Designing a minibinder against ribosomal protein L13

The target is 50S ribosomal protein L13 from the Parcubacteria group, a protein that sits against ribosomal RNA. The site treated here poses a mixed chemical problem. Greasy residues such as the target's L57, I89, L90, A93 and M97 call for nonpolar partners, yet they lie among positively charged ones: R15, R34, K56, K60, K84, R92 and K100. A binder has to bury the first group without wasting or repelling the second.

Target sequence: MKKYTIDAKGRVPGRVATEVAVLLMGKNRTDFARNRIPDVEVEVTSSAEMSLNAKKLTDKMYYSHSGFPGNLKIRSQAQLVKTKGAQEILRRAVYGMLPKNKLRAQMIKNLKIK

The starting binder is an 83-residue minibinder that meets this site mostly through its helices 3 and 4. F71 on helix 4 sits among P13, G14, A17, L57, I89, L90 and A93 of the target, while E21 and E25 on helix 2 pair with K60 and E49 on helix 3 pairs with R15.

Starting sequence: SDEVWERALEIIELLKEGRGEEEAERFVDEAIRSREGRETVFRAVNELERMVRAGDPEAEDAVNQLYEIMFNAYLKQELEENQ

Here is the predicted structure of the unmutated complex.
Amino acid sequence: MKKYTIDAKGRVPGRVATEVAVLLMGKNRTDFARNRIPDVEVEVTSSAEMSLNAKKLTDKMYYSHSGFPGNLKIRSQAQLVKTKGAQEILRRAVYGMLPKNKLRAQMIKNLKIK
Amino acid sequence: SDEVWERALEIIELLKEGRGEEEAERFVDEAIRSREGRETVFRAVNELERMVRAGDPEAEDAVNQLYEIMFNAYLKQELEENQ
């Protein structure tokens, strides 16, 4: 098993999420195989100290849906940011970046965010 | 497709000029709905990172902006997909 540690302190969340997704998929390895979960663990530390205001990012997303889309999920995401913070936002963004297949849920289990 | 990639190249140039944030947001929001589009967005990031390694100062700001746009787009997609 290969372990990667990423210090998120002062870093842009989008860049952190992209790097994590690449590592979880194994695209940086010579033994990359699309149909296999790489034997890796990715740990992100200091996620609460990322450089962007997660609250502003959530507010921008709400405004971008332009009024009332009929979904309470947008408000739930804003509440999630307030209660669970950057860890959950980062995890959800990484999850969205992973291949949309059966392995996705197992790939995300190899991610530890502190 | 070549058409999607050519649009991505246009977006890259706009971002390097300090313009096109809305156009980039719309492009990324649509692109990530398909496998080909998601791969194209990663390819665009890789192209900007190559320019950064080659010393292009406009590319550094552009890639950071694209990272933020991607982050927001994927997060919005998760909200729309219900879990």
């Amino acid at each position: 098993m290969k372990k990667y540690t990423i210090d998120a302190k002062g870093r842009v969340p989008g860049r952190v999420a992209t790097e994590v997704a690449v590592l979880l998929m194994g695209k940086n390895r010579t033994d990359f195989a699309r149909n296999r979960i790489p034997d890796v663990e990715v740990e992100v530390t200091s996620s609460a100290e990322m450089s962007l205001n997660a609250k502003k990012l959530t507010d921008k997303m709400y405004y971008s849906h332009s009024g009332f889309p009929g979904n309470l999920k947008i408000r739930s995401q804003a509440q999630l940011v307030k209660t669970k913070g950057a860890q959950e936002i980062l995890r959800r963004a990484v999850y969205g970046m992973l291949p949309k297949n059966k392995l996705r849920a197992q790939m995300i289990k190899n991610l530890k965010i502190k | 497709s070549d058409e999607v990639w050519e649009r991505a190249l246009e977006i890259i140039e706009l971002l390097k000029e300090g313009r096109g944030e809305e156009e980039a947001e719309r492009f990324v929001d649509e692109a990530i709905r398909s496998r080909e589009g998601r791969e194209t967005v990663f390819r665009a990031v890789n192209e900007l990172e190559r320019m950064v390694r080659a010393g292009d100062p406009e590319a550094e700001d552009a890639v950071n902006q694209l990272y933020e746009i991607m982050f927001n787009a994927y997060l919005k997609q998760e909200l729309e997909e219900n879990q």

Structures and outcomes alike are computed, not measured, and any of them may be mistaken. Each trial changes the parent, meaning the best design so far, and a plus sign joins mutations made together.

1. What happens when R38, on helix 3 of the binder, becomes tyrosine (R38Y)?
Prediction: R38Y is computed to be unfavorable, so the parent stays. R38 lies against the target's K100. Y38 turns to M97 instead, touching its side chain and hydrogen-bonding to its backbone, while binder R35 loses its contact with R34. The new bond would seem helpful, so the contacts do not explain the result.

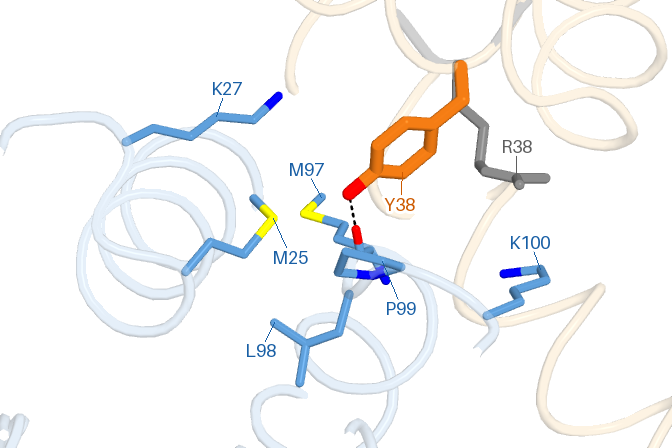
Close-up of R38Y, with the old side chain in gray, the new one in orange and target residues M25, K27, M97, L98, P99 and K100 in blue. Each close-up shows one of several predicted models, with close polar atoms joined by dashes; the text follows the consensus of the predictions, so the two can differ.

2. How does helix 4 respond to M70L + Y74M + E78Q?
Prediction: the set is computed to be strongly unfavorable, and the parent is kept. L70 gains a contact with the target's M97, and M74 still covers G96 and M97 as Y74 did. Q78 stays against Y95 and G96 but gives up the salt bridge E78 made with R104, presumably because it has no charge. That loss alone may not account for so large a drop, and the three mutations cannot be separated.

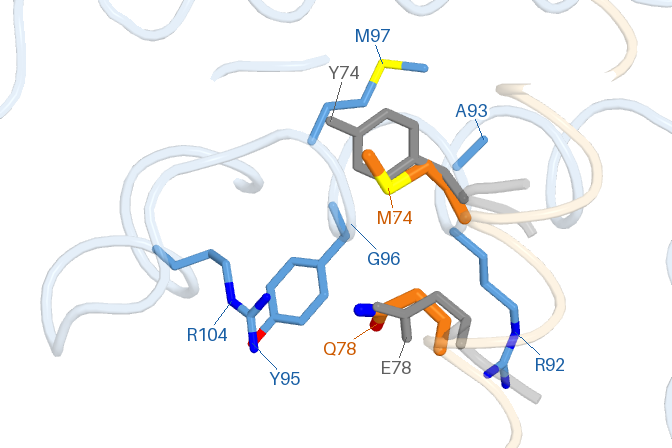
Close-up of E78Q and Y74M with target residues R92, A93, Y95, G96, M97 and R104.

3. Can helix 4 take N72K + L75Q + L79F?
Prediction: this combination is computed to be strongly unfavorable; the parent is unchanged. In the parent, L75 packs against the target's M61 and I89, L79 rests on the target's Q77, and N72 makes only slight contact with L57, K60 and M61. The model cannot place the variant reliably, so its new contacts cannot be read. Polar Q75 is probably a poorer match for greasy M61 and I89, though its share of the effect is unknown.

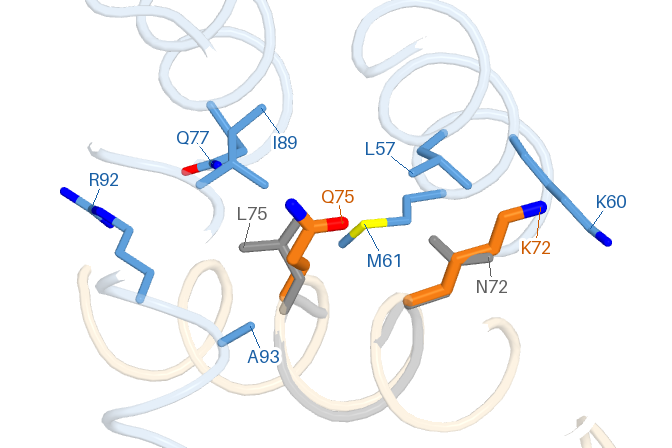
Close-up of L75Q and N72K, the variant laid onto the earlier design's pose, with target residues L57, K60, M61, Q77, I89, R92 and A93.

4. What do L75V + E78W + E80M do, all on helix 4?
Prediction: together they are computed to be favorable, and all three are carried into the new parent. V75 keeps I89 but drops M61. E78 gives up Y95, G96 and its salt bridge with R104; W78 lies across K84, E88 and R92 instead. M80 finds no lasting partner. Elsewhere, Y74 gains A93, while the binder's Q77 loses its hydrogen bond to K100. The broad aromatic surface of W78 may help, but no trial isolates it.

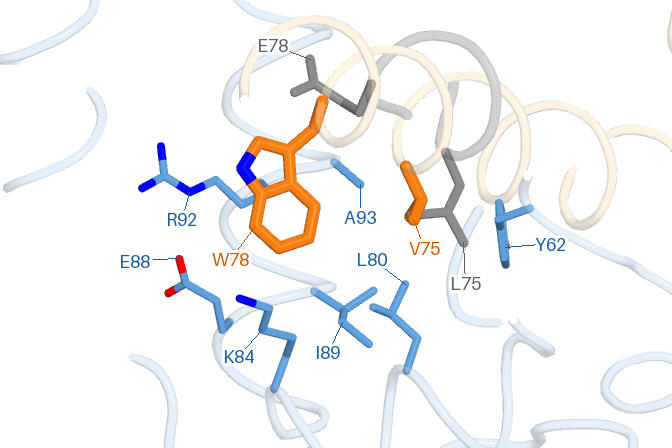
Close-up of E78W and L75V with target residues Y62, L80, K84, E88, I89, R92 and A93.

5. Does R38Y, on helix 3, behave differently in the new parent?
Prediction: R38Y is computed to be strongly unfavorable here, and the parent remains. Y38 keeps the contact with K100 and adds a hydrogen bond to the backbone of M97. However, the binder shifts on the target, F42 loses T18 and Y74 loses A93. Those lost nonpolar contacts may outweigh what Y38 gains.

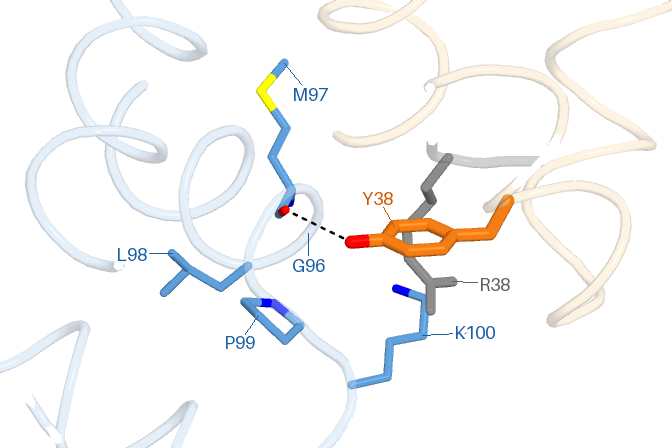
Close-up of R38Y in the later parent, with target residues G96, M97, L98, P99 and K100.

6. What follows from E21W on helix 2 + F71Q + Y74V on helix 4?
Prediction: the trio is computed to be strongly unfavorable, so the parent holds. It replaces E21, which pairs with K60; F71, which packs among P13, G14, I89, L90 and A93; and Y74, which covers A93, G96 and M97. The variant has no trustworthy placement. Putting polar glutamine in F71's greasy surroundings is a likely contributor, but the trial does not isolate it.

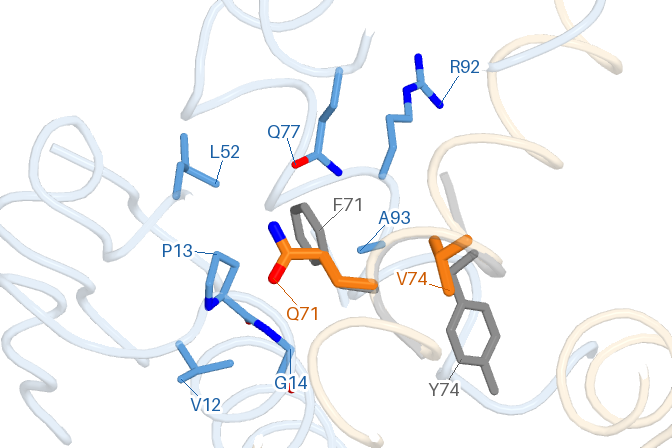
Close-up of F71Q and Y74V, the variant laid onto the earlier design's pose, with target residues V12, P13, G14, L52, Q77, R92 and A93.

7. What if the charge of E68, on helix 4, is reversed by E68R?
Prediction: E68R is computed to be strongly unfavorable, and the parent is retained. E68 forms a salt bridge with the target's K56, whereas R68 makes only a faint contact with V12. As this is a single mutation, the drop belongs to it; a likely reason is that a positive side chain cannot pair with positive K56.

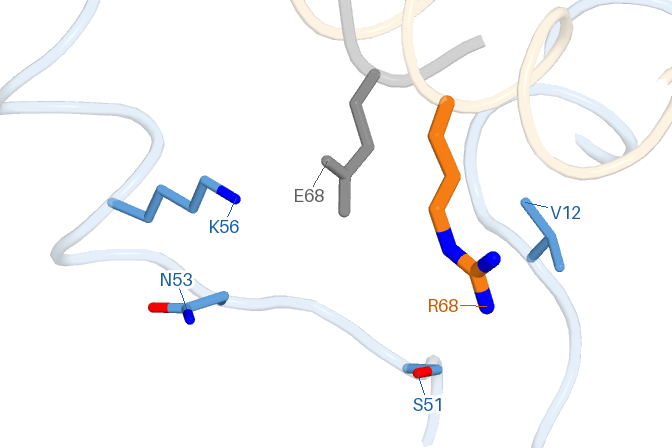
Close-up of E68R with target residues V12, S51, N53 and K56.

8. How do E68S + Q77S on helix 4 and Q83M in the tail combine?
Prediction: the set is computed to be unfavorable, leaving the parent in place. S68 loses the salt bridge with K56, and S77 loses a marginal touch on K100. M83 gains contacts with I74 and R75, and E25 now packs against K60. Uncharged S68 cannot replace the ion pair, which may be part of the cost, but the mutations are not separated.

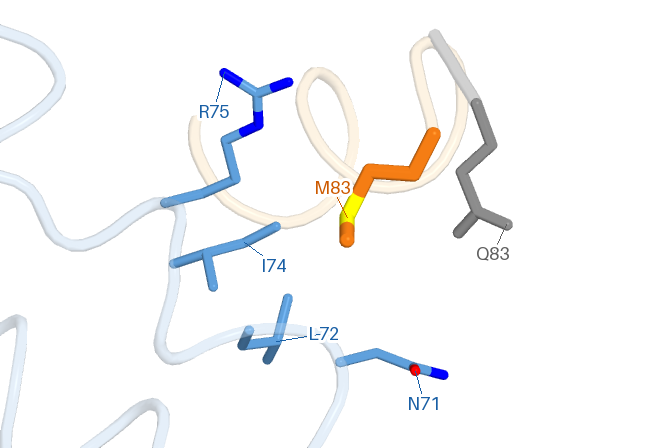
Close-up of Q83M, the old binder laid onto the new pose, with target residues N71, L72, I74 and R75.

9. Can E25, on helix 2, become lysine (E25K)?
Prediction: E25K is computed to be neutral, so the parent is not replaced. E25 has a salt bridge with K60, while K25 places a like charge near it. That should cost something, yet little changes. Perhaps E21, which also pairs with K60, makes E25 partly redundant.

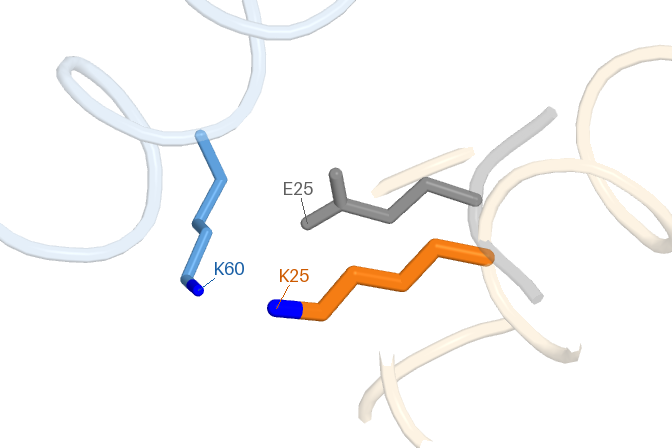
Close-up of E25K with target residue K60.

10. What does trimming Y67, on helix 4, to serine (Y67S) do?
Prediction: Y67S is computed to be favorable and joins the parent. Y67 touches G14, R15 and T18; S67 keeps the first two. Meanwhile F42 reaches A21 and V22, and V45 reaches T18, though Y74 lets go of A93. The smaller side chain may leave room for these nonpolar neighbors to settle closer.

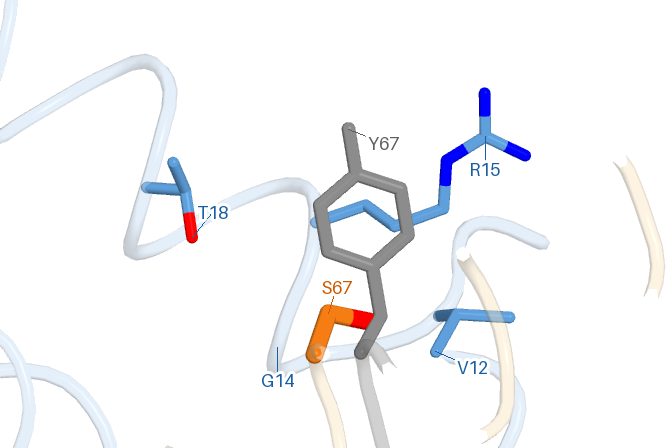
Close-up of Y67S with target residues V12, G14, R15 and T18.

11. How does helix 4 fare with N64D + E68D + N72I?
Prediction: the group is computed to be strongly unfavorable; the parent stands. N64 hydrogen-bonds to R15, but D64 pairs with K73. E68 touches V12 and L57 and bonds to the backbone of G14 and to the target's Q77; D68 keeps only the Q77 bond and adds a salt bridge with R92. I72 trades a hydrogen bond to Q77 for packing on R92 and Y95. The binder adopts a different pose, so no single cause can be named.

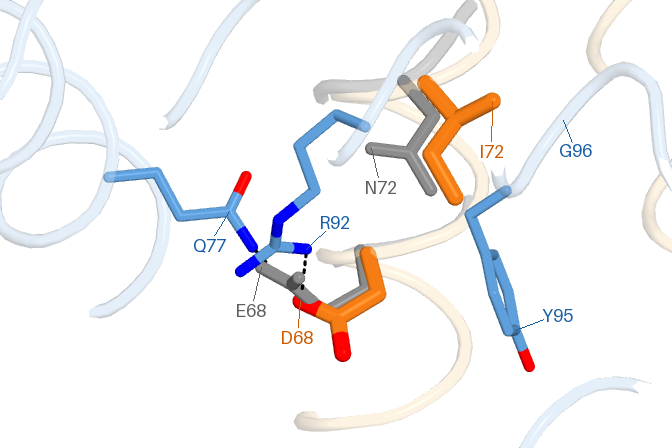
Close-up of E68D and N72I, the old binder laid onto the new pose, with target residues Q77, R92, Y95 and G96.

12. What happens with R35E on helix 3 + S67Y + V75L on helix 4?
Prediction: these are computed to be unfavorable together, and the parent is kept. E35 removes a like charge near R34 but finds no partner, and binder E39 gains a salt bridge with K27. L75 still packs on I89. Y67 regains T18, while F42 loses A21 and M97 and V45 loses T18. The bulk of Y67 may crowd these neighbors, though the blame cannot be assigned.

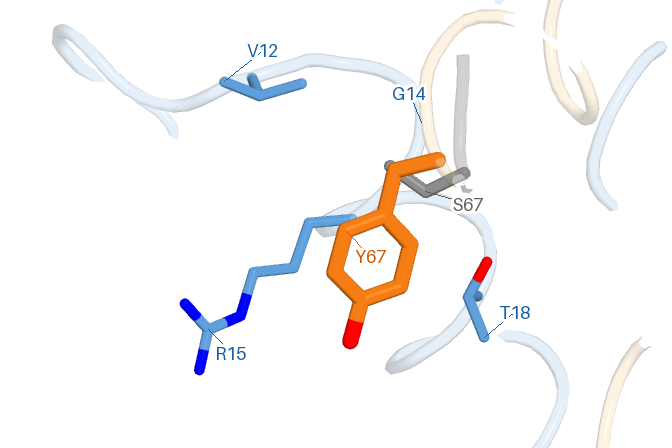
Close-up of S67Y with target residues V12, G14, R15 and T18.

13. Can helix 4 accept N72Q + L79N + E81Q?
Prediction: the set is computed to be strongly unfavorable, so the parent remains. N72 loses its hydrogen bond to the target's Q77 when it becomes glutamine, and N79 gives up the packing of L79 on Y62 and L80. Position 81 has no steady contact before or after. The pose shifts, W78 leaves K84, and Y74 regains A93. Polar N79 is likely a poor substitute for a greasy leucine, but its effect is not isolated.

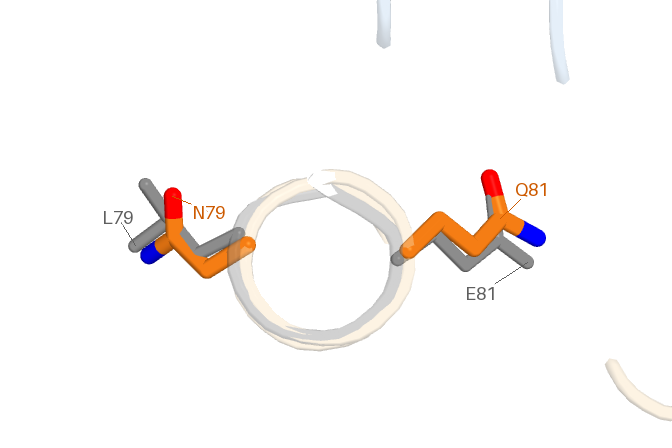
Close-up of L79N and E81Q, the old binder laid onto the new pose, with no target residue near enough to be drawn.

14. What if nonpolar side chains shrink through F42L + V45A on helix 3 and M70T on helix 4?
Prediction: the trio is computed to be strongly unfavorable, and the parent holds. F42 fills a pocket of T18, A21, V22, M25 and M97, V45 touches T18, and M70 touches M97. L42 ends up against the target's F68, and A45 and T70 hold nothing steadily. Less nonpolar surface probably weakens the fit, and the binder moves to a different pose.

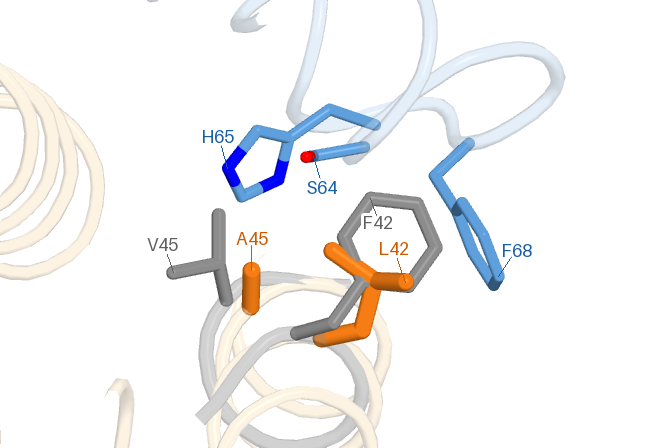
Close-up of F42L and V45A, the old binder laid onto the new pose, with target residues S64, H65 and F68.

15. Does N64, on helix 4, tolerate a large aromatic ring (N64Y)?
Prediction: N64Y is computed to be strongly unfavorable, leaving the parent as it is. N64 hydrogen-bonds to R15, but Y64 packs on V12. The pose shifts, E60 loses its salt bridge with R15, and F42 and V45 both leave T18. The larger side chain may force this rearrangement.

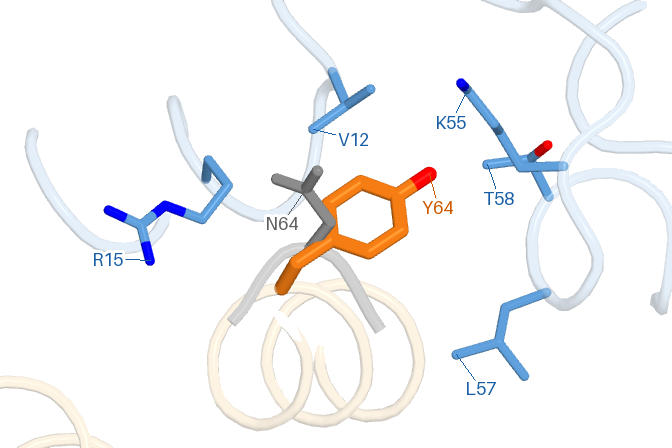
Close-up of N64Y with target residues V12, R15, K55, L57 and T58.

16. How do E39Q on helix 3 and N64D + E68Y on helix 4 act together?
Prediction: the combination is computed to be unfavorable, and the parent is not replaced. Position 39 has no steady contact either way. D64 swaps the hydrogen bond with R15 for a salt bridge and adds V12. Y68 keeps V12, L57 and the bond to Q77, and gains P13, but loses the bond to the backbone of G14. Most contacts survive or improve, so they do not clearly explain the decline.

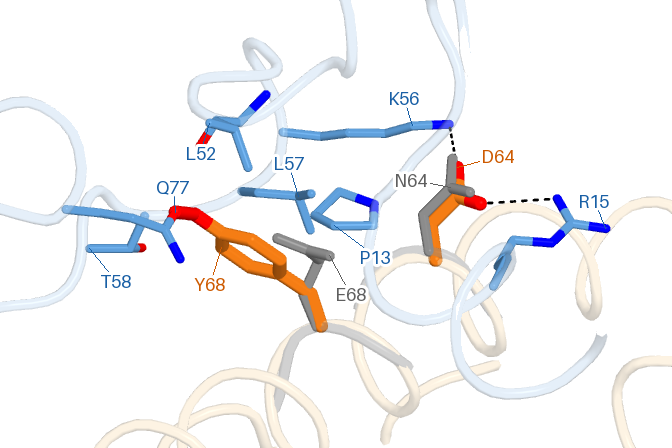
Close-up of E68Y and N64D with target residues P13, R15, L52, K56, L57, T58 and Q77.

The best design is therefore the start plus L75V + E78W + E80M + Y67S. It is computed to be far more favorable than the start, with a confidently modelled interface.

Final sequence: SDEVWERALEIIELLKEGRGEEEAERFVDEAIRSREGRETVFRAVNELERMVRAGDPEAEDAVNQLSEIMFNAYVKQWLMENQ

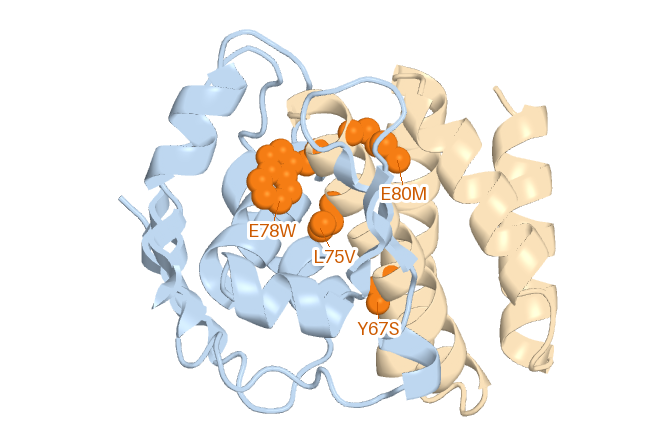
The whole final complex, target in pale blue and binder in pale orange, with the side chains that differ from the start as orange spheres.

What this target wants from a binder

The predictions favor a nonpolar core with polar and acidic residues around it. F71 sits at the center of that core, against P13, G14, A17, I89, L90 and A93, with F42 over T18, A21, V22, M25 and M97. V45, M70, Y74, V75 and L79 extend it. Every set that put a polar residue at 71, 75 or 79, or trimmed 42, 45 and 70 together, is predicted to be worse, though none of those sets isolates one position.

Position 67 favors a small side chain: serine alone is predicted to improve on tyrosine. At position 78, tryptophan across K84, E88 and R92 belongs to a favorable set, but its own share is untested.

Around the core, the basic residues favor acidic or neutral polar partners. E68 is the clearest case: arginine there is predicted to be costly by itself, and the sets carrying serine, aspartate or tyrosine also decline. N64 suits R15 better than tyrosine does, and both sets with aspartate there do worse. N72 is best left alone on present evidence, since all three sets that change it fall sharply. E21 and E25 both face K60, yet reversing E25 alone is predicted to change little, so not every salt bridge carries equal weight.

Avoid tyrosine at position 38, predicted to be harmful in both parents tested, even though it gains a hydrogen bond. A new contact is worth little if the rest of the interface has to move to make it.